User: The target is an SGNH hydrolase-type esterase domain-containing protein from Eubacteriales.

Target sequence: MTGRILCLGDSLTYGFGLPRGLVWTALCAAQTGAELLGGGVNGNTTGGMLAVLPDLLVREHPDAVLLMGGTNDIAYGGDLAGARSNMGAMAHLIIAGGGLPLIGIPPGLRRPIRREWAELMPERAAELLAEYQSWLRRFAAAFRLPVLDFDRAFTRWGEEGLFQPDGLHPNAAGHCLMAETAAALIRSL

Starting binder: MKKKYKDLSREEKQELFSENKKEFQEEYAALGGSINAIEFIERFIRKVMGDEAADEFVKKWDSI

Predicted starting complex, target first:
């Protein structure tokens, strides 16, 4: 696929803490020639993503929408049920608008997290996020939707040296891995 | 005879979605965010894509 892809998400899509030319969406666009529209918002939840999606579908007419959200829902609210429901709803809005939903699997919480952020998380945030990742894979399988599995990409590399000191956000090397992972999926569509 | 959703071109699907966008947004906003989004989206699928598509959605969703 070399068309227009709306990348809807949170700080993991926005590329928190990095220059705009080094984020995975920019790198992936350069590698594939596809148009990747940046729709990440730092701190966003799946509810926030759902709120803006209908207008973006009409305005941008994307061929595909990469949905990657739920980390903030779970890490700060423990809201597994809401994140699941919102992701299902968004995928079907995209289908109804004639586009292809691509289901992004966010990286897990397997590293030490900066104290200030860790104190805001529910006790079992890492386990809840892992449960959510498993559900996203099953959801995508049930509806035959393509998966962009960043979590698997990071576990294959052991994650050392790929995240910023906060333990939450990928660094420049992590974004290179994300770009290569996304490029491989886009070329396969 | 009305075209089935599956027989619509991509452009026709985009127009149909655009025609129903505002009503979807108004209904969702009126609920104040208290309703499960998936229950609301089932009604939207039924209106825009038809009963068969909505029934299939429910079956697949329940199988997860």
């Amino acid at each position: 696929m070399t068309g227009r892809i709306l990348c809807l998400g949170d700080s993991l899509t926005y590329g928190f803490g990095l220059p705009r030319g080094l984020v995975w969406t920019a790198l992936c666009a350069a590698q594939t020639g596809a148009e990747l529209l940046g729709g990440g918002v730092n701190g966003n939840t799946t509810g926030g993503m759902l709120a803006v999606l209908p207008d973006l579908l009409v305005r941008e007419h994307p061929d595909a929408v990469l949905l990657m959200g739920g980390t903030n829902d779970i890490a700060y609210g423990g809201d597994l049920a809401g994140a699941r429901s919102n992701m299902g709803a968004m995928a079907h809005l995209i289908i109804a608008g004639g586009g292809l939903p691509l289901i992004g699997i966010p990286p897990g919480l397997r590293r030490p997290i900066r104290r200030e952020w860790a104190e805001l998380m529910p006790e079992r945030a890492a386990e809840l996020l892992a449960e959510y990742q498993s559900w996203l894979r099953r959801f995508a399988a049930a509806f035959r939707l393509p998966v962009l599995d960043f979590d698997r990409a990071f576990t294959r590399w052991g994650e050392e040296g790929l995240f910023q000191p906060d333990g939450l956000h990928p660094n420049a090397a992590g974004h290179c891995l994300m770009a290569e992972t996304a490029a491989a999926l886009i070329r396969s569509l | 005879m009305k075209k089935k959703y599956k027989d619509l071109s991509r452009e026709e699907k985009q127009e149909l979605f655009s025609e129903n966008k505002k009503e979807f947004q108004e209904e969702y906003a009126a609920l104040g965010g208290s309703i499960n989004a998936i229950e609301f989206i089932e009604r939207f699928i039924r209106k825009v894509m038809g009963d068969e598509a909505a029934d299939e959605f429910v079956k697949k969703w329940d199988s997860i």

Advisor: The structures and outcomes discussed here are a model's predictions and have not been verified by experiment.

User: What does F17->I do in the binder's first helix?

Advisor: It leaves predicted binding about the same. F17 lies against the target's P54, L57, V58, L93, A96 and G97. The smaller isoleucine keeps L57, L93 and G97, while the binder's F24 picks up the target's L50. Such adjustments may offset the lost packing. The starting design remains the parent.

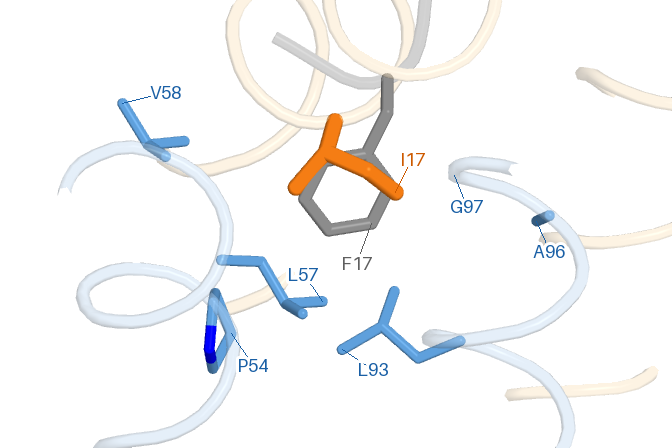
F17->I near the target's L57, L93 and G97, with the old side chain gray, the new one orange and target residues blue. Each close-up shows one of several predicted models, with close polar atoms joined by dashes; the text follows the consensus of the predictions, so the two can differ.

User: And Q25->L, further along that helix?

Advisor: This edit is predicted to weaken binding. Q25 rests on the target's P54 and hydrogen-bonds to its D55. Leucine keeps the P54 contact but has no polar group for the aspartate, which probably explains the loss.

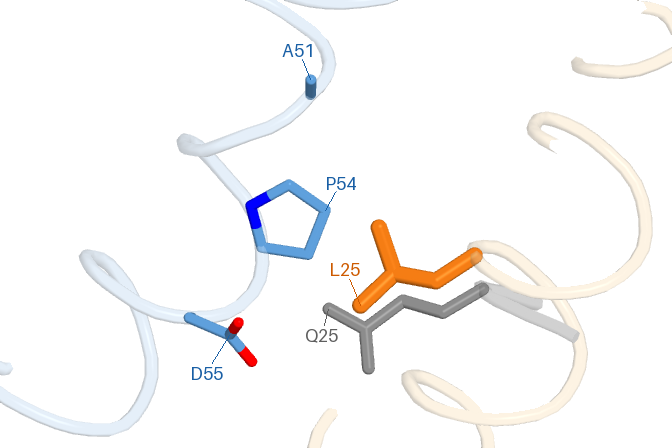
Q25->L beside the target's A51, P54 and D55.

User: How does S18->W fare in the same helix?

Advisor: The variant is far inferior by the score. Serine only grazes the target's V58. Tryptophan packs against it, but the binder's Q14 loses contact with the target's H61, so the bulky ring may disturb the fit nearby.

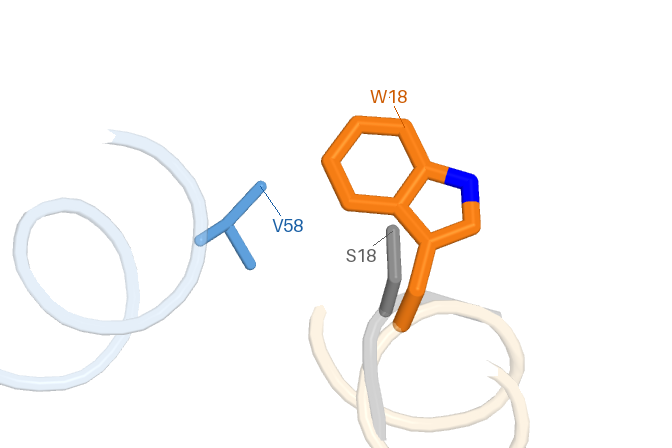
S18->W next to the target's V58.

User: What about F17->L?

Advisor: Predicted binding hardly changes. Like isoleucine, leucine keeps the target's L57, L93 and G97 and gives up P54, V58 and A96. The binder's A37 and I38 also lose their backbone hydrogen bonds to the target's S85, at no evident cost. A smaller hydrophobic side chain seems sufficient here, and the parent keeps F17.

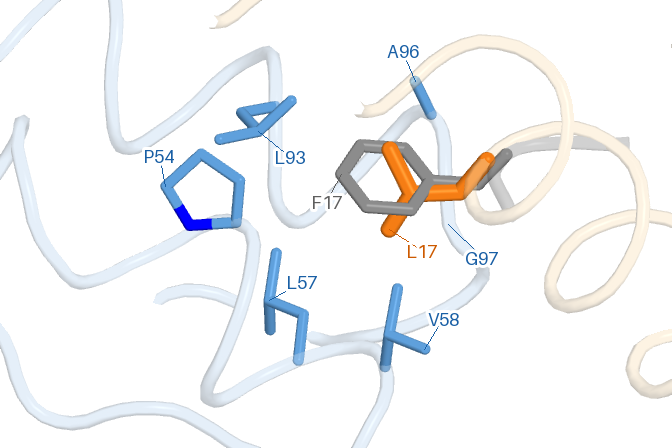
F17->L among the target's P54, L57, V58, L93, A96 and G97.

User: What happens with Y5->F, in the binder's opening loop?

Advisor: It is predicted to strengthen binding, and this variant becomes the parent. Tyrosine packs on the target's A96 and hydrogen-bonds to the backbone of I95 and A96. Phenylalanine retains only the packing, so the contacts don't explain the gain. Possibly the hydroxyl's bonds do not repay the cost of removing it from water.

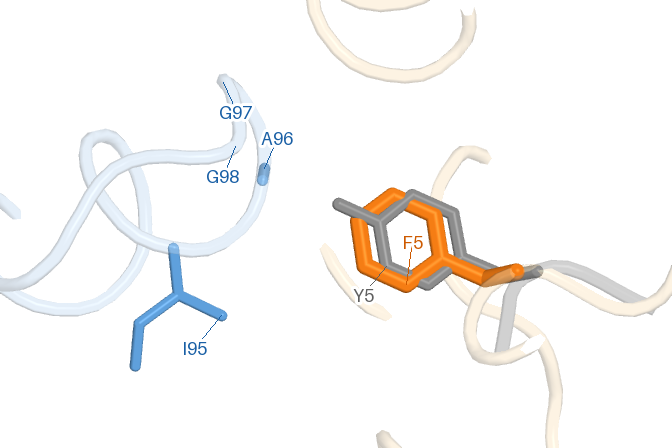
Y5->F by the target's I95, A96, G97 and G98.

User: And I45->M, in the second helix?

Advisor: The score is essentially level with the parent's. Both hydrophobic side chains lie against the target's H92, and methionine's extra flexibility brings no new partner. I45 stays.

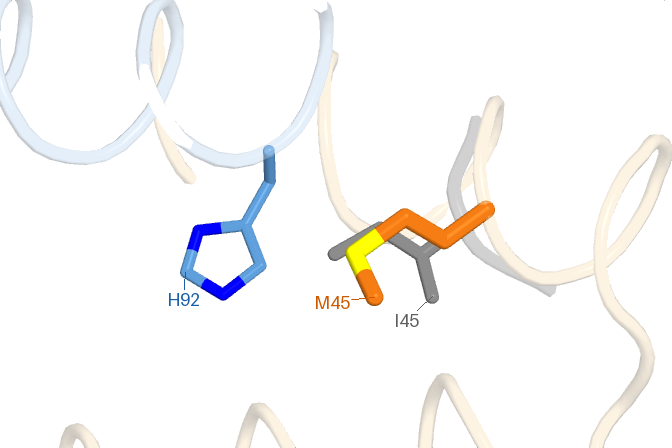
I45->M against the target's H92.

User: What does Q25->D do?

Advisor: The variant is predicted to bind much more weakly. The shorter aspartate hardly reaches the target's P54 and loses glutamine's hydrogen bond to D55. It also puts a negative charge near that acidic residue, and repulsion may be why it fares worse than leucine.

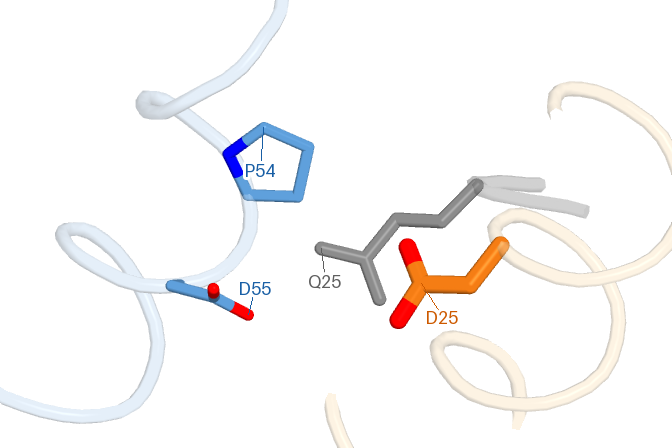
Q25->D near the target's P54 and D55.

User: Suppose K21->F in the first helix comes with M49->E in the second?

Advisor: Together they are far inferior by the score, and the model cannot place the binder reliably. In the parent, K21 packs on the target's P54 and V58 and forms a salt bridge with D55, while M49 covers A96. Removing that ion pair or putting a charge against the alanine could each be costly.

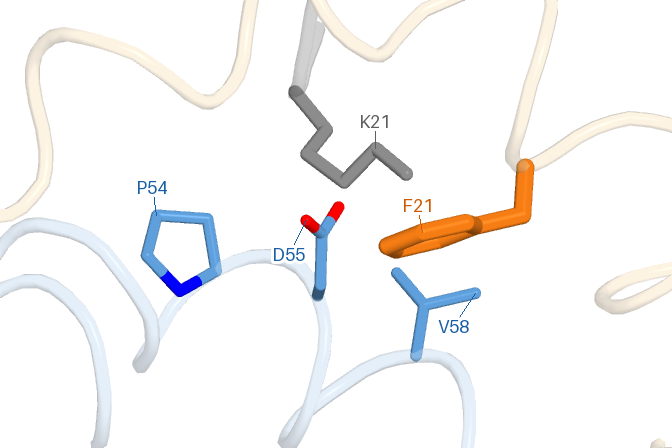
K21->F near the target's P54, D55 and V58, with the variant overlaid on the parent's pose.

User: And K21->F with V48->T, also a second-helix edit?

Advisor: This pair is predicted to weaken binding sharply. F21 touches the target's P54 but loses V58 and the D55 salt bridge, and the binder's Q25 lets go of P54 and D55. Position 48 only brushes the target's A96, before and after. The contacts point toward position 21, though neither edit is isolated.

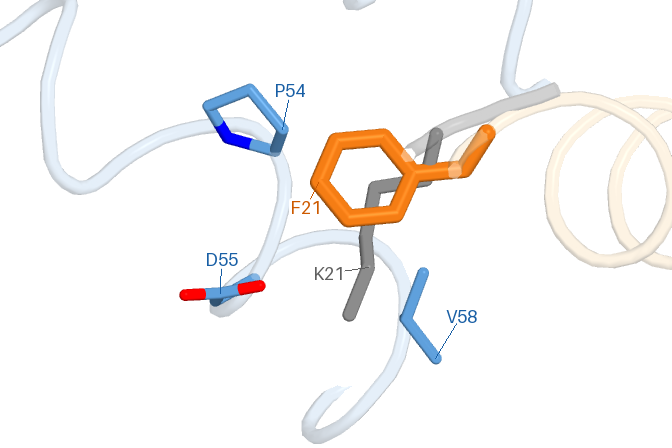
K21->F beside the target's P54, D55 and V58.

User: What about F17->Y together with W61->H, in the third helix?

Advisor: Predicted binding is much weaker, with no dependable placement of the binder. The parent's W61 spans the target's S85, G88, W135, F139 and F143, a largely aromatic surface that a smaller, more polar histidine would probably cover poorly. Tyrosine meanwhile brings a hydroxyl to F17's hydrophobic site. Either could be responsible.

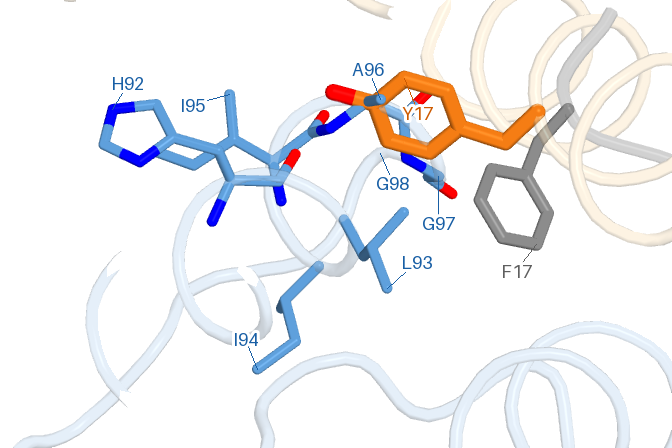
F17->Y near the target's H92 to G98, with the variant overlaid on the parent's pose.

User: How do S34->P and F57->P fare together?

Advisor: By the score they are far inferior, and the binding arrangement is uncertain. The binder's S34 sits in a loop with no lasting target contact, while F57 packs on the target's H92 and F143. Proline removes that ring and may break the third helix, although the stiffened loop could also contribute.

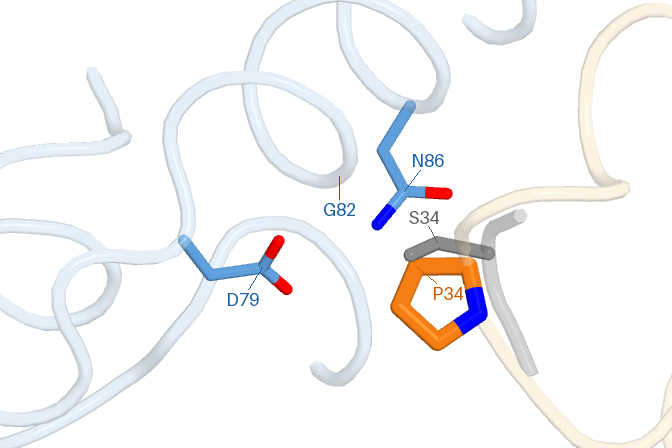
S34->P near the target's D79, G82 and N86.

User: And F57->H alone?

Advisor: That variant is predicted to bind more weakly. Histidine keeps the packing on the target's H92 and adds a hydrogen bond to it, but loses F143. The polar gain apparently cannot replace contact between two hydrophobic rings.

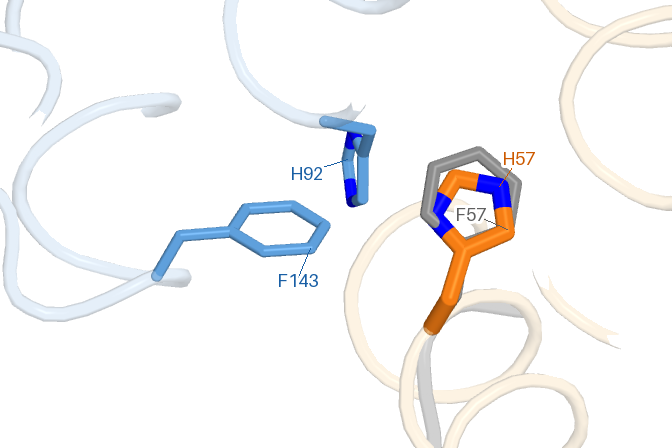
F57->H with the target's H92 and F143.

User: What comes of F17->R with S34->K?

Advisor: A large weakening of binding is predicted. Arginine hydrogen-bonds to the target's backbone at L57, P62 and G97 but gives up phenylalanine's packing on P54, V58, L93 and A96. The binder's R10 also loses its backbone bonds to the target's H61 and P62. Position 34 has no stable contact either way, so a charge in the hydrophobic site is the likelier, though unproven, cause.

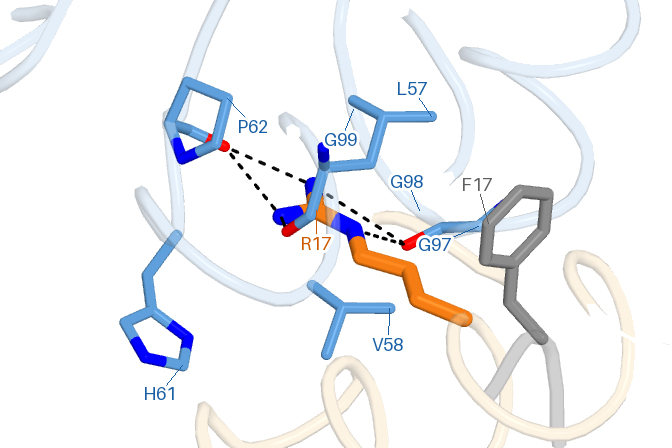
F17->R near the target's L57, V58, H61, P62 and G97.

User: What does K60->I do in the third helix?

Advisor: It makes little difference to predicted binding. Lysine already lies on the target's F143. Isoleucine keeps that contact and adds A142, but the extra packing brings no clear benefit, and the parent keeps K60.

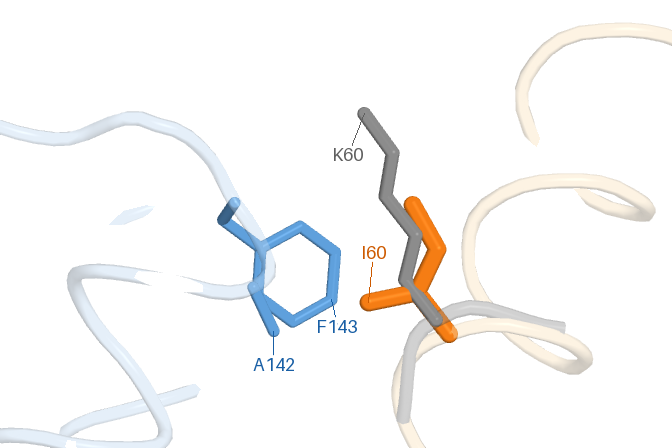
K60->I against the target's A142 and F143.

User: And K21->L?

Advisor: It is predicted to weaken binding. Leucine holds the target's P54 but loses V58 and the D55 salt bridge, while the binder's F24 and Q25 slip off P54. With the phenylalanine variants, this suggests that lysine's reach and charge help seat the first helix.

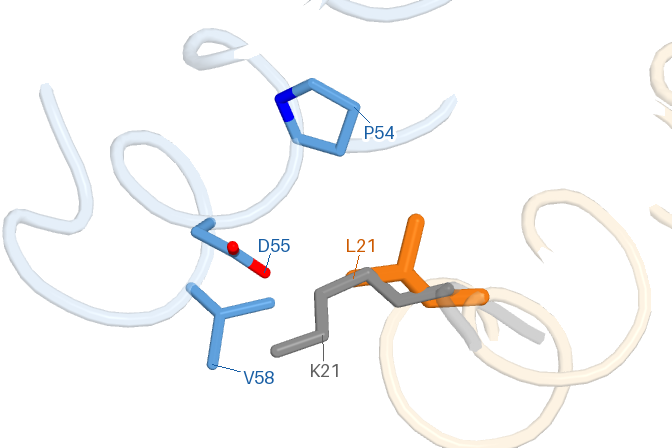
K21->L by the target's P54, D55 and V58.

User: How about F57->V?

Advisor: The variant is inferior by the score. Valine still touches the target's H92 but, like histidine, misses F143. The binder's I64 gains the target's A142 and F143, apparently without making up for the missing ring.

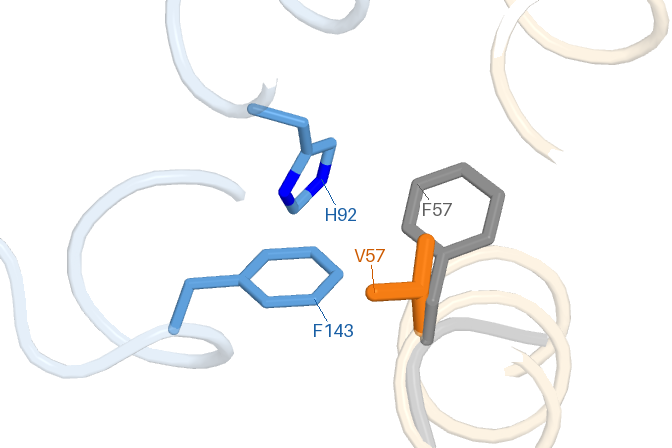
F57->V with the target's H92 and F143.

User: What happens with S34->K and N36->T, in the loop before the second helix?

Advisor: This variant is predicted to bind more tightly and becomes the parent. Neither original residue has a persistent target contact. K34 still has none, and T36 only skims the target's S85, so the contacts leave the gain unexplained. Loop shape or charge may matter, but neither edit can be credited alone.

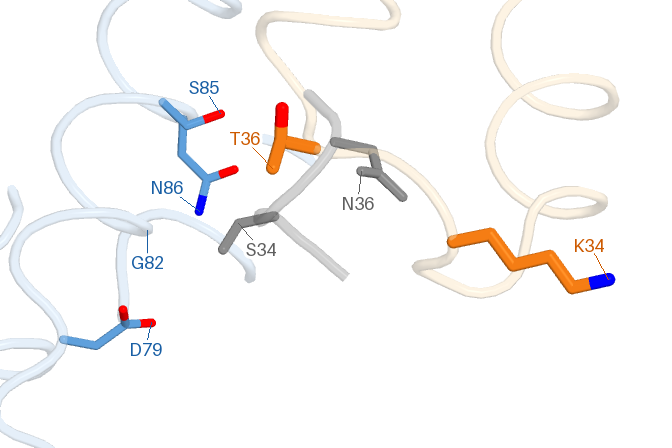
N36->T and S34->K near the target's D79, G82, S85 and N86.

User: And E23->D, in the first helix?

Advisor: Predicted binding is practically unchanged. Neither acidic side chain stays in contact with the target, and the charge is preserved. The parent keeps E23.

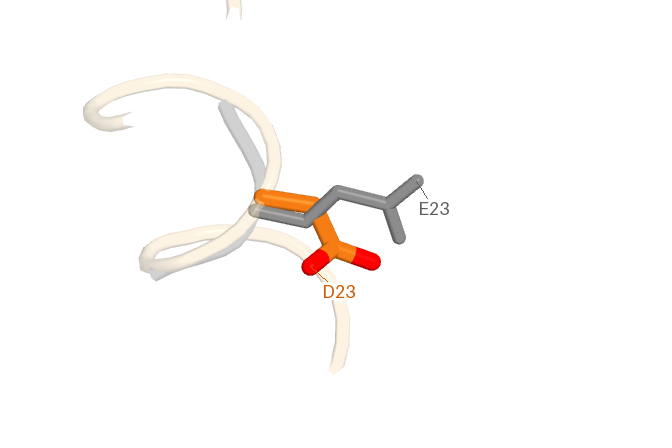
E23->D, with no target residue close enough to be drawn.

User: Which design is best overall?

Advisor: The one carrying Y5->F, S34->K and N36->T. It is far superior to the start by the score, with a confidently modelled interface.

Final binder: MKKKFKDLSREEKQELFSENKKEFQEEYAALGGKITAIEFIERFIRKVMGDEAADEFVKKWDSI

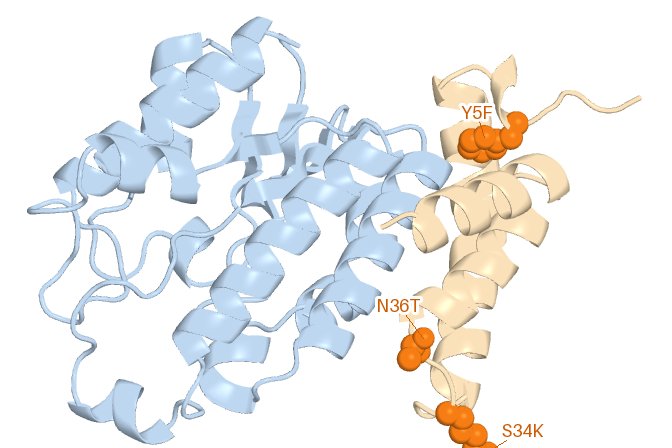
The final complex, with the target pale blue, the binder pale orange and the changed side chains as orange spheres.

User: What does this target want from a binder?

Advisor: The predictions favor hydrophobic packing with well-placed polar partners. Binder position 17 suits phenylalanine, leucine or isoleucine against the target's L57 and L93. The binder's F57 bridges the target's H92 and F143, and its W61 covers W135, F139 and F143, though W61 is never changed alone. At the target's A96, binder position 5 prefers phenylalanine to tyrosine.

The target's D55 favors a positive charge at binder position 21 and a hydrogen-bond donor at 25. The binder's R10, left unedited, pairs with the target's D63. Lysine at 34 and threonine at 36 are favored together.

The predictions argue against hydrophobic replacements at binder positions 21 and 25, an acid at 25, tryptophan at 18, and smaller or polar side chains at 57. Arginine at 17 and proline at 57 look risky, though each appears only alongside another edit.